# Nanobody substitutions at a cupin domain interface

The starting design is a 124-residue nanobody that sits with CDR3 against its target's strands and with CDR1 and CDR2 against neighboring loops. The target is an (S)-ureidoglycine aminohydrolase cupin domain-containing protein from Actinomycetes. However plausible they look, all structures and binding effects here are computed, not measured.

Target sequence: MSSIRKFDPKTIAVESKPRDDSDAQVWANRLYTSADEKQFHGVWQAAPGVHANLPGQETVVVLEGRATVTGQNGASIDVAAGDLVFVDAGEVATWTVHEQLRKVFVINTP

Starting nanobody: AVQLQASGGGFVQPGGSLRLSCAASGFTFSTNRMGWFRQAPGKEREFVSYIRRRKGTTYYADSVKGRFTISRDNSKNTVYLQMNSLRAEDTATYYCAKQIPYEGGFKSDTYLHWGQGTQVTVSS

Predicted complex (target, then binder):
């Protein structure tokens, strides 16, 4: 039972995940699941490579690394450590990771 | 509320076939990965198959490859498991579940919203 929790997202351990959505290794640690099981928060890490899109609203803080985030219409942005990134619920984004990337994620699903 | 209702189980002889269905409601079905698991008495829930959001990439446990086929119909919010060439070892309660975002793989703890399941019994 816990009501207030603190983590260091840069150093918290992450668990290897299968590569079924990505052409390179991924890791994650899901730290929060809302009571209605529609919100998921945690830390995600990925080796350089192309990582499959995950539709839904997502808010990201990039902690380490660099990537190009490409939307469903081909528009793209470059992101790096320190960036705050929003992916709107209707967007289908692909993350092309150039240097191993670690991010805090907050996912909201309708 | 999220609901997943598995059905289509029954009694079948070895070598026979069954088709399971899982009706989903309470979430956006087409944007979620879905999986099938099974559990025999006294055993842990074991991965059978999962399917990505669109009808496309599918994954199977080694023990069912070539015999089972997962599919989905997004217009009916339903995921299916076609089971052919059934064996006694396939006897179990079969469950469908919805996968957690940014999770992956074959462990039951990466899935949510388990229903009651449907019994499959393969016996001569």
């Amino acid at each position: 039972m816990s009501s207030i929790r603190k983590f260091d997202p840069k150093t918290i351990a992450v668990e290897s995940k299968p590569r079924d959505d990505s052409d390179a290794q991924v890791w994650a640690n899901r730290l929060y699941t809302s009571a209605d099981e529609k919100q998921f928060h945690g830390v995600w890490q990925a080796a350089p490579g192309v990582h499959a899109n995950l539709p839904g609203q997502e808010t990201v803080v990039v902690l380490e690394g660099r990537a190009t985030v490409t939307g469903q219409n081909g528009a793209s942005i470059d992101v790096a450590a320190g960036d705050l990134v929003f992916v709107d619920a209707g967007e289908v984004a692909t993350w092309t990771v150039h240097e191993q990337l670690r991010k805090v994620f907050v996912i909201n699903t309708p | 509320a999220v609901q997943l209702q598995a059905s289509g189980g029954g009694f079948v002889q070895p070598g026979g076939s069954l088709r399971l269905s899982c009706a989903a409601s309470g979430f956006t079905f087409s944007t979620n990965r879905m999986g099938w698991f099974r559990q025999a008495p006294g055993k842990e829930r074991e991965f059978v198959s999962y399917i990505r959001r669109r009808k496309g990439t599918t994954y199977y446990a080694d023990s069912v490859k070539g015999r089972f086929t997962i599919s989905r119909d997004n217009s009916k919010n339903t995921v299916y498991l076609q089971m052919n060439s059934l064996r006694a070892e396939d006897t179990a309660t079969y469950y469908c579940a919805k996968q957690i975002p940014y999770e992956g793989g074959f462990k039951s703890d990466t899935y949510l919203h388990w229903g009651q399941g449907t019994q499959v019994t393969v016996s001569s």

Numbering is sequential along each chain, with no antibody scheme applied. In CDR3, Y102 nestles among target W44, L54, F105 and I107 and hydrogen-bonds to E58 and K103. Binder I100, P101 and L112 gather around target F40, while binder E103 pairs with target K17 and R30. The target's acidic D20/D21 loop meets binder R33, Y50, R52 and Y59.

Each design is compared with the reference, meaning the best design so far.

## Y102D and H113A

Y102D replaces the tyrosine lying among the target's hydrophobic side chains, and H113A removes a CDR3 hydrogen bond to target E37. The model estimates that the pair greatly diminishes binding, and it finds no reliable pose. A short, charged aspartate probably suits the tyrosine's site poorly, though H113A may contribute.

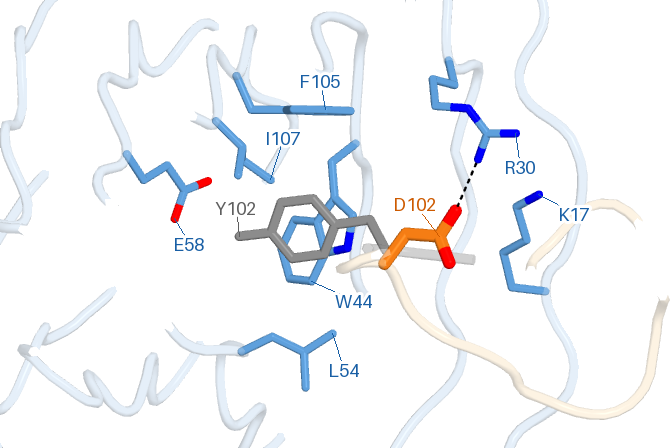
Y102D, with the old side chain gray, the new one orange, and target residues including W44, L54, E58 and F105 blue. Dashes in these pictures mark polar contacts in a single prediction; a bond that most other predictions lack is treated as absent in the text.

## L112N

This CDR3 leucine rests against target E37 and F40. Relative to the reference, asparagine makes the predicted interaction weaker, and the pose becomes uncertain. A polar amide may be costly to bury beside the phenyl ring of F40.

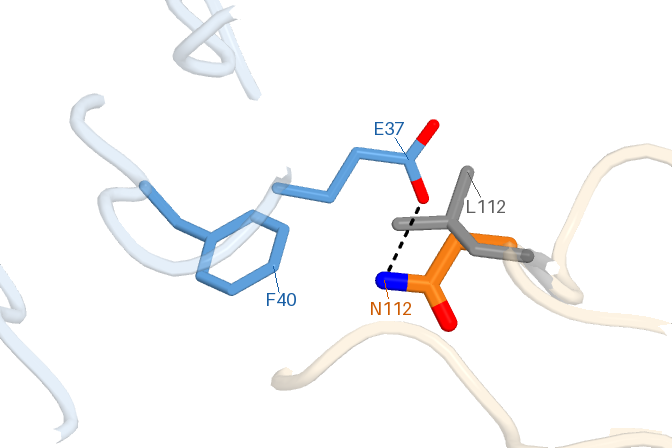
L112N beside target E37 and F40.

## K98N and E103D

In CDR3, K98 only grazes target E37, whereas E103 forms salt bridges with target K17 and R30. The variant gives a large predicted affinity loss, with no dependable placement. Aspartate keeps the charge but is a carbon shorter, so it may not reach both partners. The effect of K98N cannot be separated out.

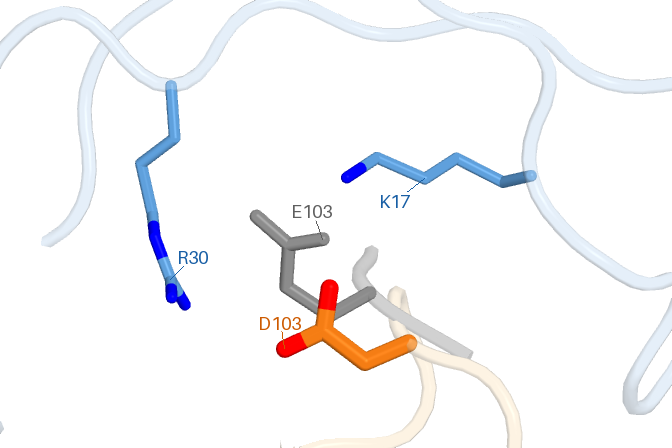
E103D with target K17 and R30.

## E103W and H113Y

Tryptophan replaces the glutamate between target K17 and R30, and tyrosine replaces the histidine bonded to target E37. Estimated binding falls sharply, and the model cannot settle on a pose. A bulky, neutral indole cannot form the salt bridges, which is a plausible cause, although neither substitution is tested alone.

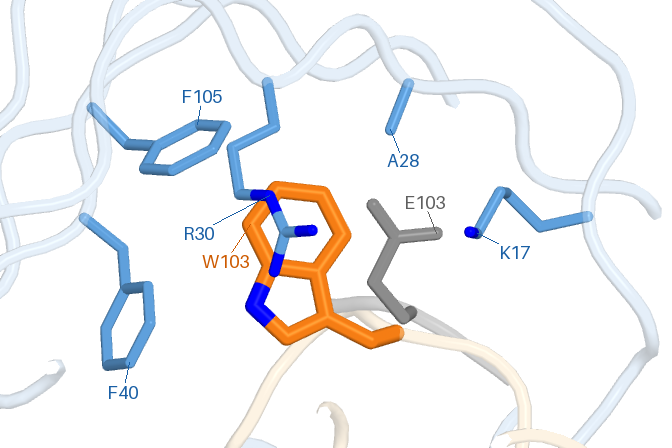
E103W among target K17, A28, R30, F40 and F105.

## T28L and K98Q

Binder T28, in CDR1, brushes target P110, and binder K98 has similarly faint contact with target E37. Together, the substitutions make the computed interaction far weaker than the reference's. No trustworthy pose emerges, and such marginal contacts do not explain the drop.

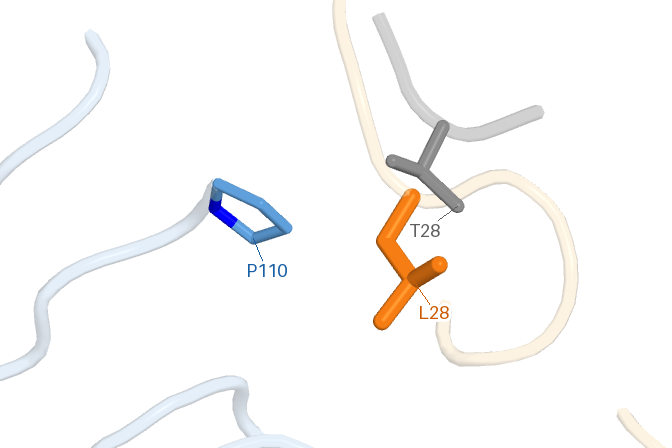
T28L near target P110.

## R33K

This CDR1 arginine forms salt bridges with target D20 and D21. With lysine, predicted affinity is about level, so the reference stays. K33 keeps both bridges, and binder R52 now packs against target D20. Exchanging one long, positive side chain for another apparently changes little.

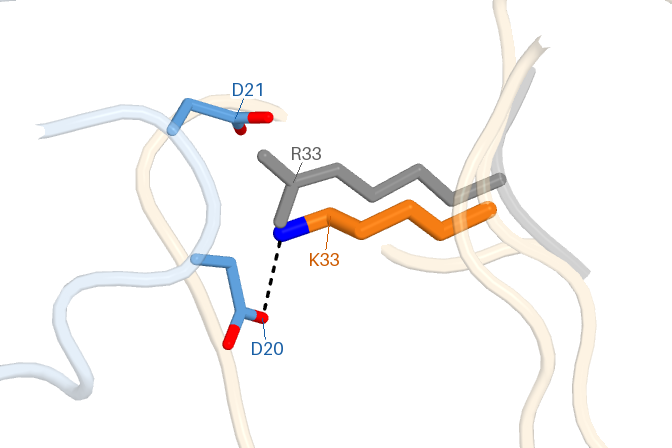
R33K with target D20 and D21.

## I100Y and E103S

Binder I100 lies against target R30 and F40, close to where binder E103 pairs with target K17 and R30. The model estimates much poorer binding for this design and cannot place it reliably. Serine lacks glutamate's charge and reach, and tyrosine may be awkwardly large here, so either could be responsible.

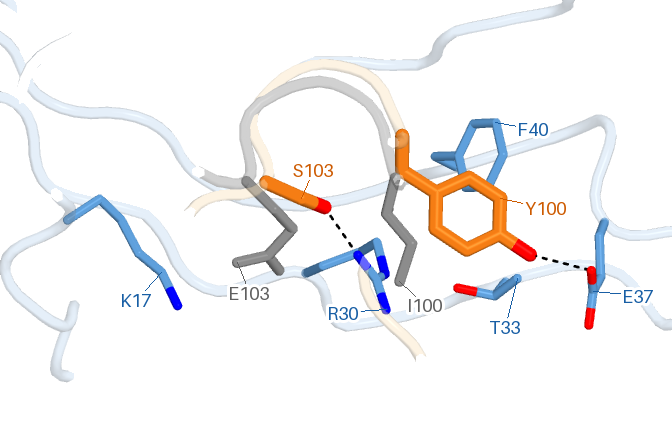
I100Y and E103S with target K17, R30, T33, E37 and F40.

## G105Y and T110E

Both positions are in CDR3, where G105 skims target D20 and T110 has no lasting target contact. Relative to the reference, the pair makes the predicted interaction stronger, and both substitutions carry forward.

Y105 lies against target P18 and D20 and hydrogen-bonds to the D20 backbone, while E110 forms a salt bridge with target K17. Binder R52 also packs against target D20. The ring offers surface that glycine lacks, and the new acid complements a basic patch. Either or both could explain the gain.

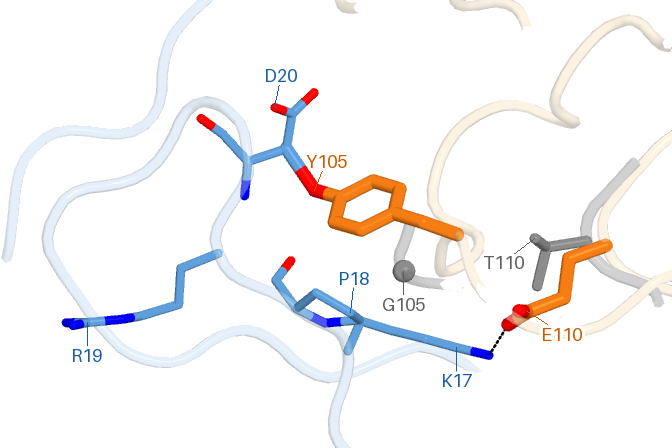
G105Y and T110E alongside target K17, P18, R19 and D20.

## Y50P and E110R

Y50, in CDR2, hydrogen-bonds to and leans on target D20, and the newly added E110 pairs with target K17. The result is a steep predicted affinity loss, without a credible pose. Proline removes the hydroxyl and may distort the binder's strand, while arginine would face a like charge in K17.

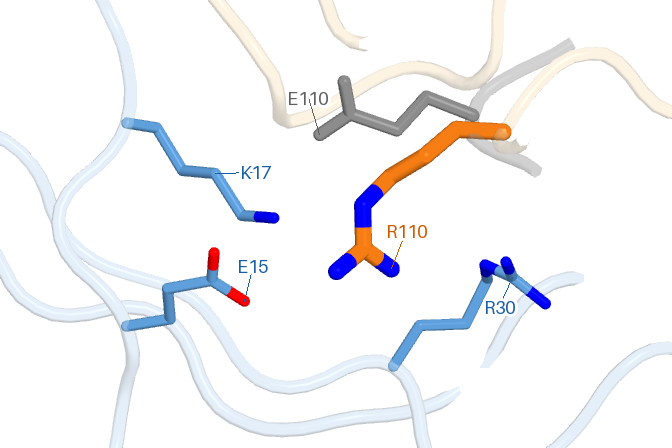
E110R laid onto the earlier design's pose, with target E15, K17 and R30.

## L112A and H113Y

At the end of CDR3, L112 touches target E37 and F40, and H113 hydrogen-bonds to that same glutamate. The model estimates that the substitutions boost binding, making this design the reference.

A112 still touches target E37 but no longer reaches F40. Y113 packs against E37, with hydrogen bonds now involving both residues' backbones. A smaller neighbor may let the tyrosine settle better, though neither change is isolated. Since leucine is dispensable here, the L112N result may reflect added polarity more than lost bulk.

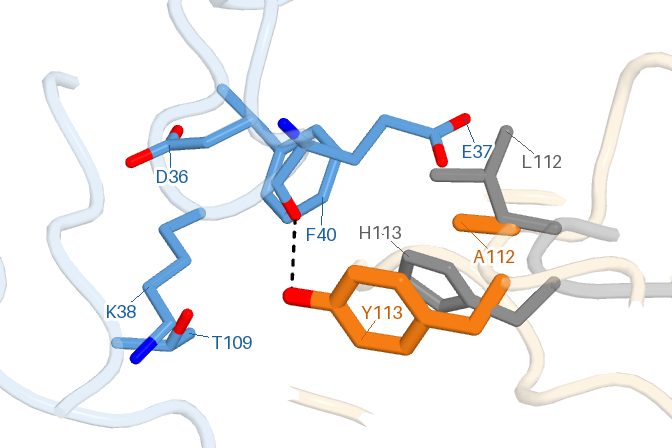
L112A and H113Y with target D36, E37, K38, F40 and T109.

## G104R and Y105D

Binder G104 lightly touches target K17 and P18, and binder Y105 rests on that proline. Against the reference, the modelled interaction is much weaker, with no well-defined pose. Repulsion is a reasonable guess, since arginine would land near target K17 and aspartate near target D20. The binder loop may also need glycine's flexibility.

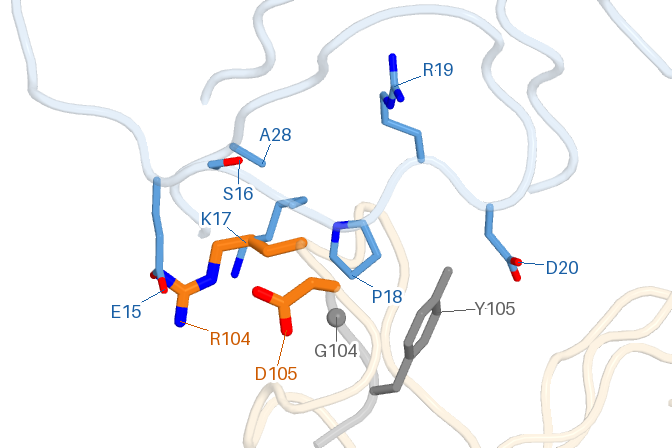
G104R and Y105D laid onto the earlier design's pose, with target E15 through D20 and A28.

## R33N and E103H

Binder R33 pairs with target D20 and D21, and binder E103 with target K17 and R30. Replacing both brings a large loss of predicted affinity and leaves the placement unresolved. Mostly neutral histidine is probably a poor partner for the basic patch, but this design cannot show whether R33N adds any cost.

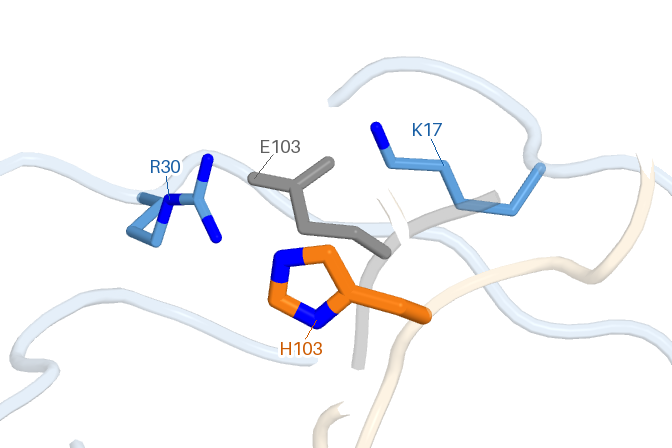
E103H next to target K17 and R30.

## D109L

This CDR3 aspartate hydrogen-bonds to target R30 through its own backbone. The model estimates that leucine severely diminishes binding, and it offers no reliable pose. Leucine has the same backbone atoms, so that contact alone is no explanation. Perhaps aspartate helps shape CDR3, or its charge suits the nearby basic patch.

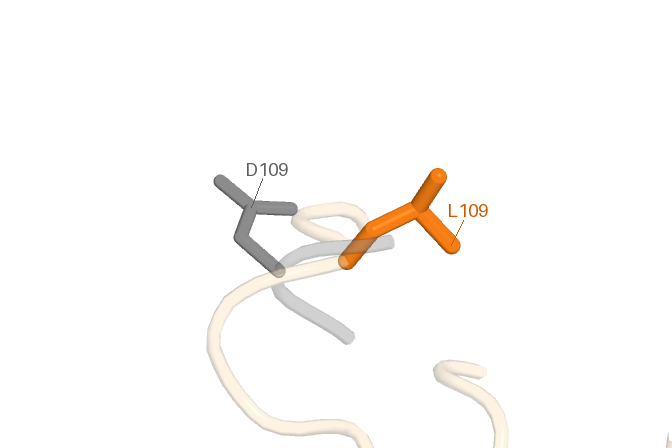
D109L laid onto the earlier design's pose, with no target residue close enough to draw.

## I100M and G104L

Binder I100 contacts target R30 and F40, while binder G104 sits at the edge of target K17 and P18. These substitutions make the predicted interaction far weaker than the reference's, and the pose is uncertain. Flexible methionine may fit less snugly than branched isoleucine, or position 104 may have little room for a side chain, which would also fit the G104R design.

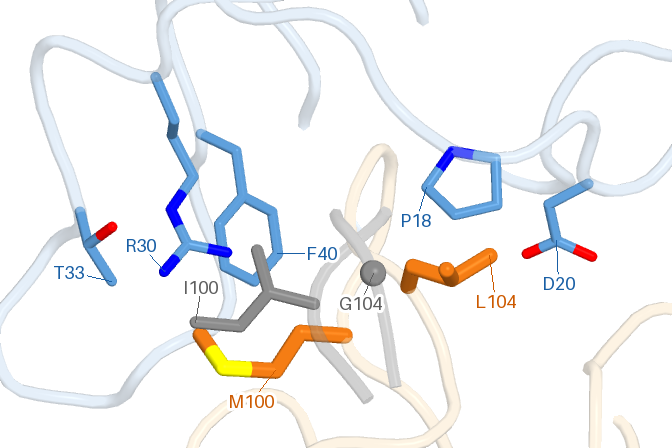
I100M and G104L with target P18, D20, R30, T33 and F40.

## I100Y and E103S on the updated reference

The same pair returns, with I100 still against target R30 and F40 and E103 still bridging target K17 and R30. The variant again shows a large predicted affinity loss.

This time there is a pose to inspect. Y100 keeps the old contacts, reaches target T33 and hydrogen-bonds to target E37. S103 manages only a hydrogen bond to target R30. Binder Y102 loses packing against target E58 and K103, and binder Y113 trades a hydrogen bond to target E37 for one to the D36 backbone. The new contacts apparently cannot repay the lost salt bridges and looser Y102 packing.

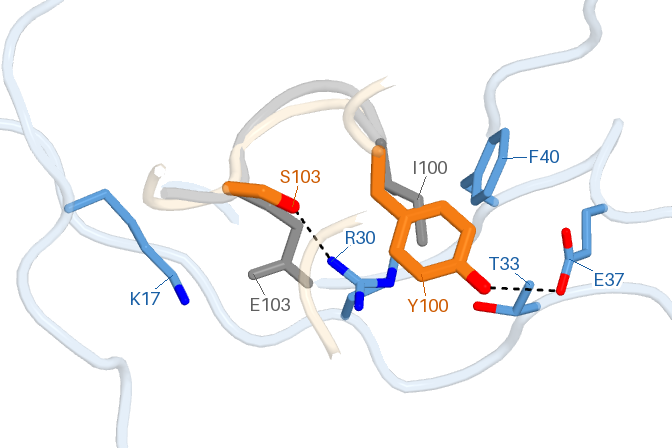
I100Y and E103S amid target K17, R30, T33, E37 and F40.

## R53A and Y105D

In the current reference, CDR2's R53 forms a salt bridge with target D21, and Y105 lies on target P18. The model estimates that the pair reduces binding.

A53 only grazes target D20, D105 hardly reaches target P18, and the nanobody shifts. Binder Y102 picks up target P55, but binder R33 loses its salt bridges and Y50 its hydrogen bond to target D20. Removing a positive charge and adding a negative one probably makes the acidic loop harder to hold.

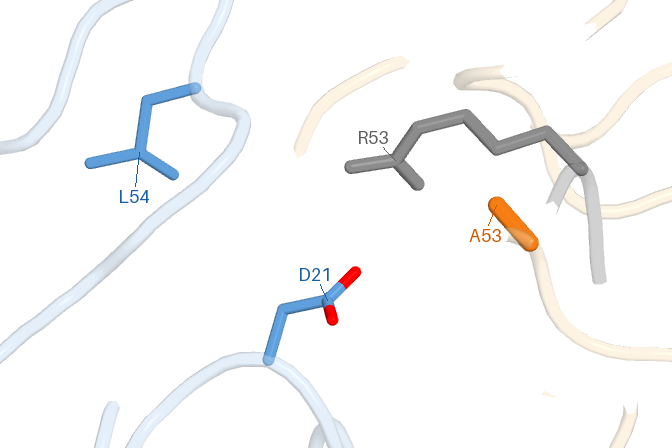
R53A with target D21 and L54.

## Y50D and R53M

These CDR2 residues face the target's acidic loop, with Y50 hydrogen-bonded to D20 and R53 paired with D21. Relative to the reference, the computed interaction is far weaker, and no convincing pose appears. Aspartate could repel target D20, while methionine cannot keep the salt bridge.

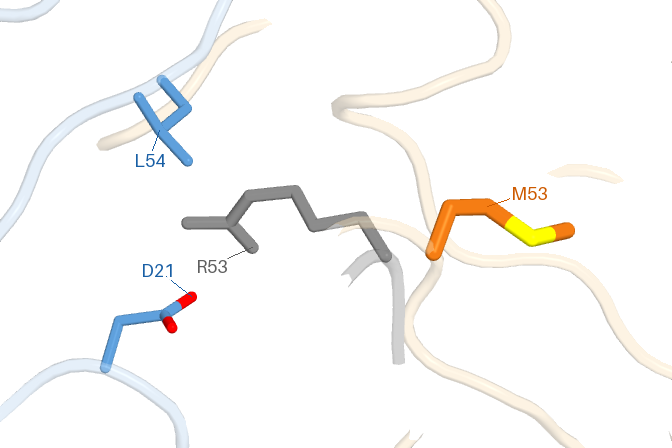
R53M laid onto the earlier design's pose, with target D21 and L54.

## R33T

Binder R33 packs against target D20 and forms salt bridges with D20 and D21. Threonine gives a predicted affinity gain and is carried forward.

T33 makes no persistent target contact. Elsewhere, the backbone of binder G26 gains a hydrogen bond to target K38, binder R52 loses one to the target D20 backbone, and binder Y105 leaves target P18. These contacts do not clearly explain the gain. Since R52 now pairs with both aspartates, a positive charge at 33 may be redundant, and a small residue may relieve crowding that lysine preserves.

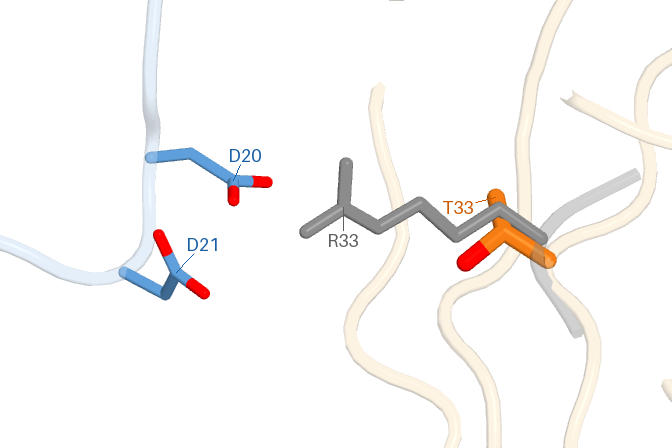
R33T with target D20 and D21.

## The final design and what the predictions favor

The best design overall carries R33T, G105Y, T110E, L112A and H113Y. It has a confidently modelled interface and is predicted to bind far better than the start.

Final nanobody: AVQLQASGGGFVQPGGSLRLSCAASGFTFSTNTMGWFRQAPGKEREFVSYIRRRKGTTYYADSVKGRFTISRDNSKNTVYLQMNSLRAEDTATYYCAKQIPYEGYFKSDEYAYWGQGTQVTVSS

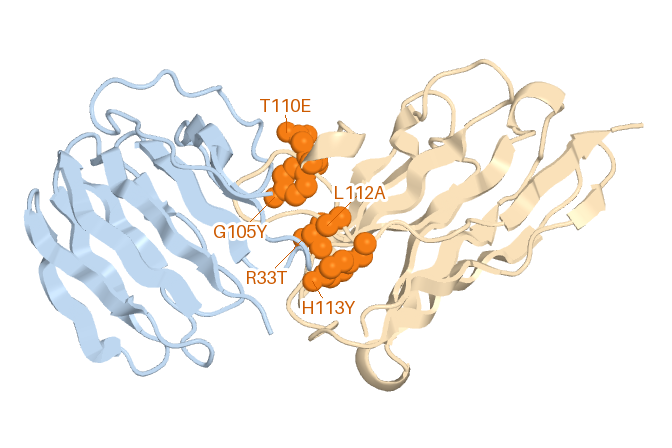
The whole final complex, with the target pale blue, the binder pale orange and side chains that differ from the start as orange spheres.

The predictions favor an interface carried by CDR3. At its center, aromatic Y102 fills the site lined by target W44, L54, F105 and I107 and hydrogen-bonds to E58 and K103, while compact, nonpolar I100 and P101 cover target F40. The target's basic K17/R30 patch is best matched by glutamate at binder 103, supported by D109 and E110. At the edges, the favored design has Y105 on target R19, K107 paired with target E15, and small A112 beside aromatic Y113 on target E37.

The target's acidic D20/D21 loop is served by a hydrogen-bond donor at binder 50 and arginine at 52, with threonine preferred over a long, positive residue at 33.

The clearest things to avoid are leucine at binder 109 and asparagine at 112, each tested alone. Paired substitutions, which assign blame less surely, also argue against shortening or neutralizing E103, enlarging G104, placing acids near target D20 or arginine near target K17, and replacing binder R53, K98, I100 or Y102.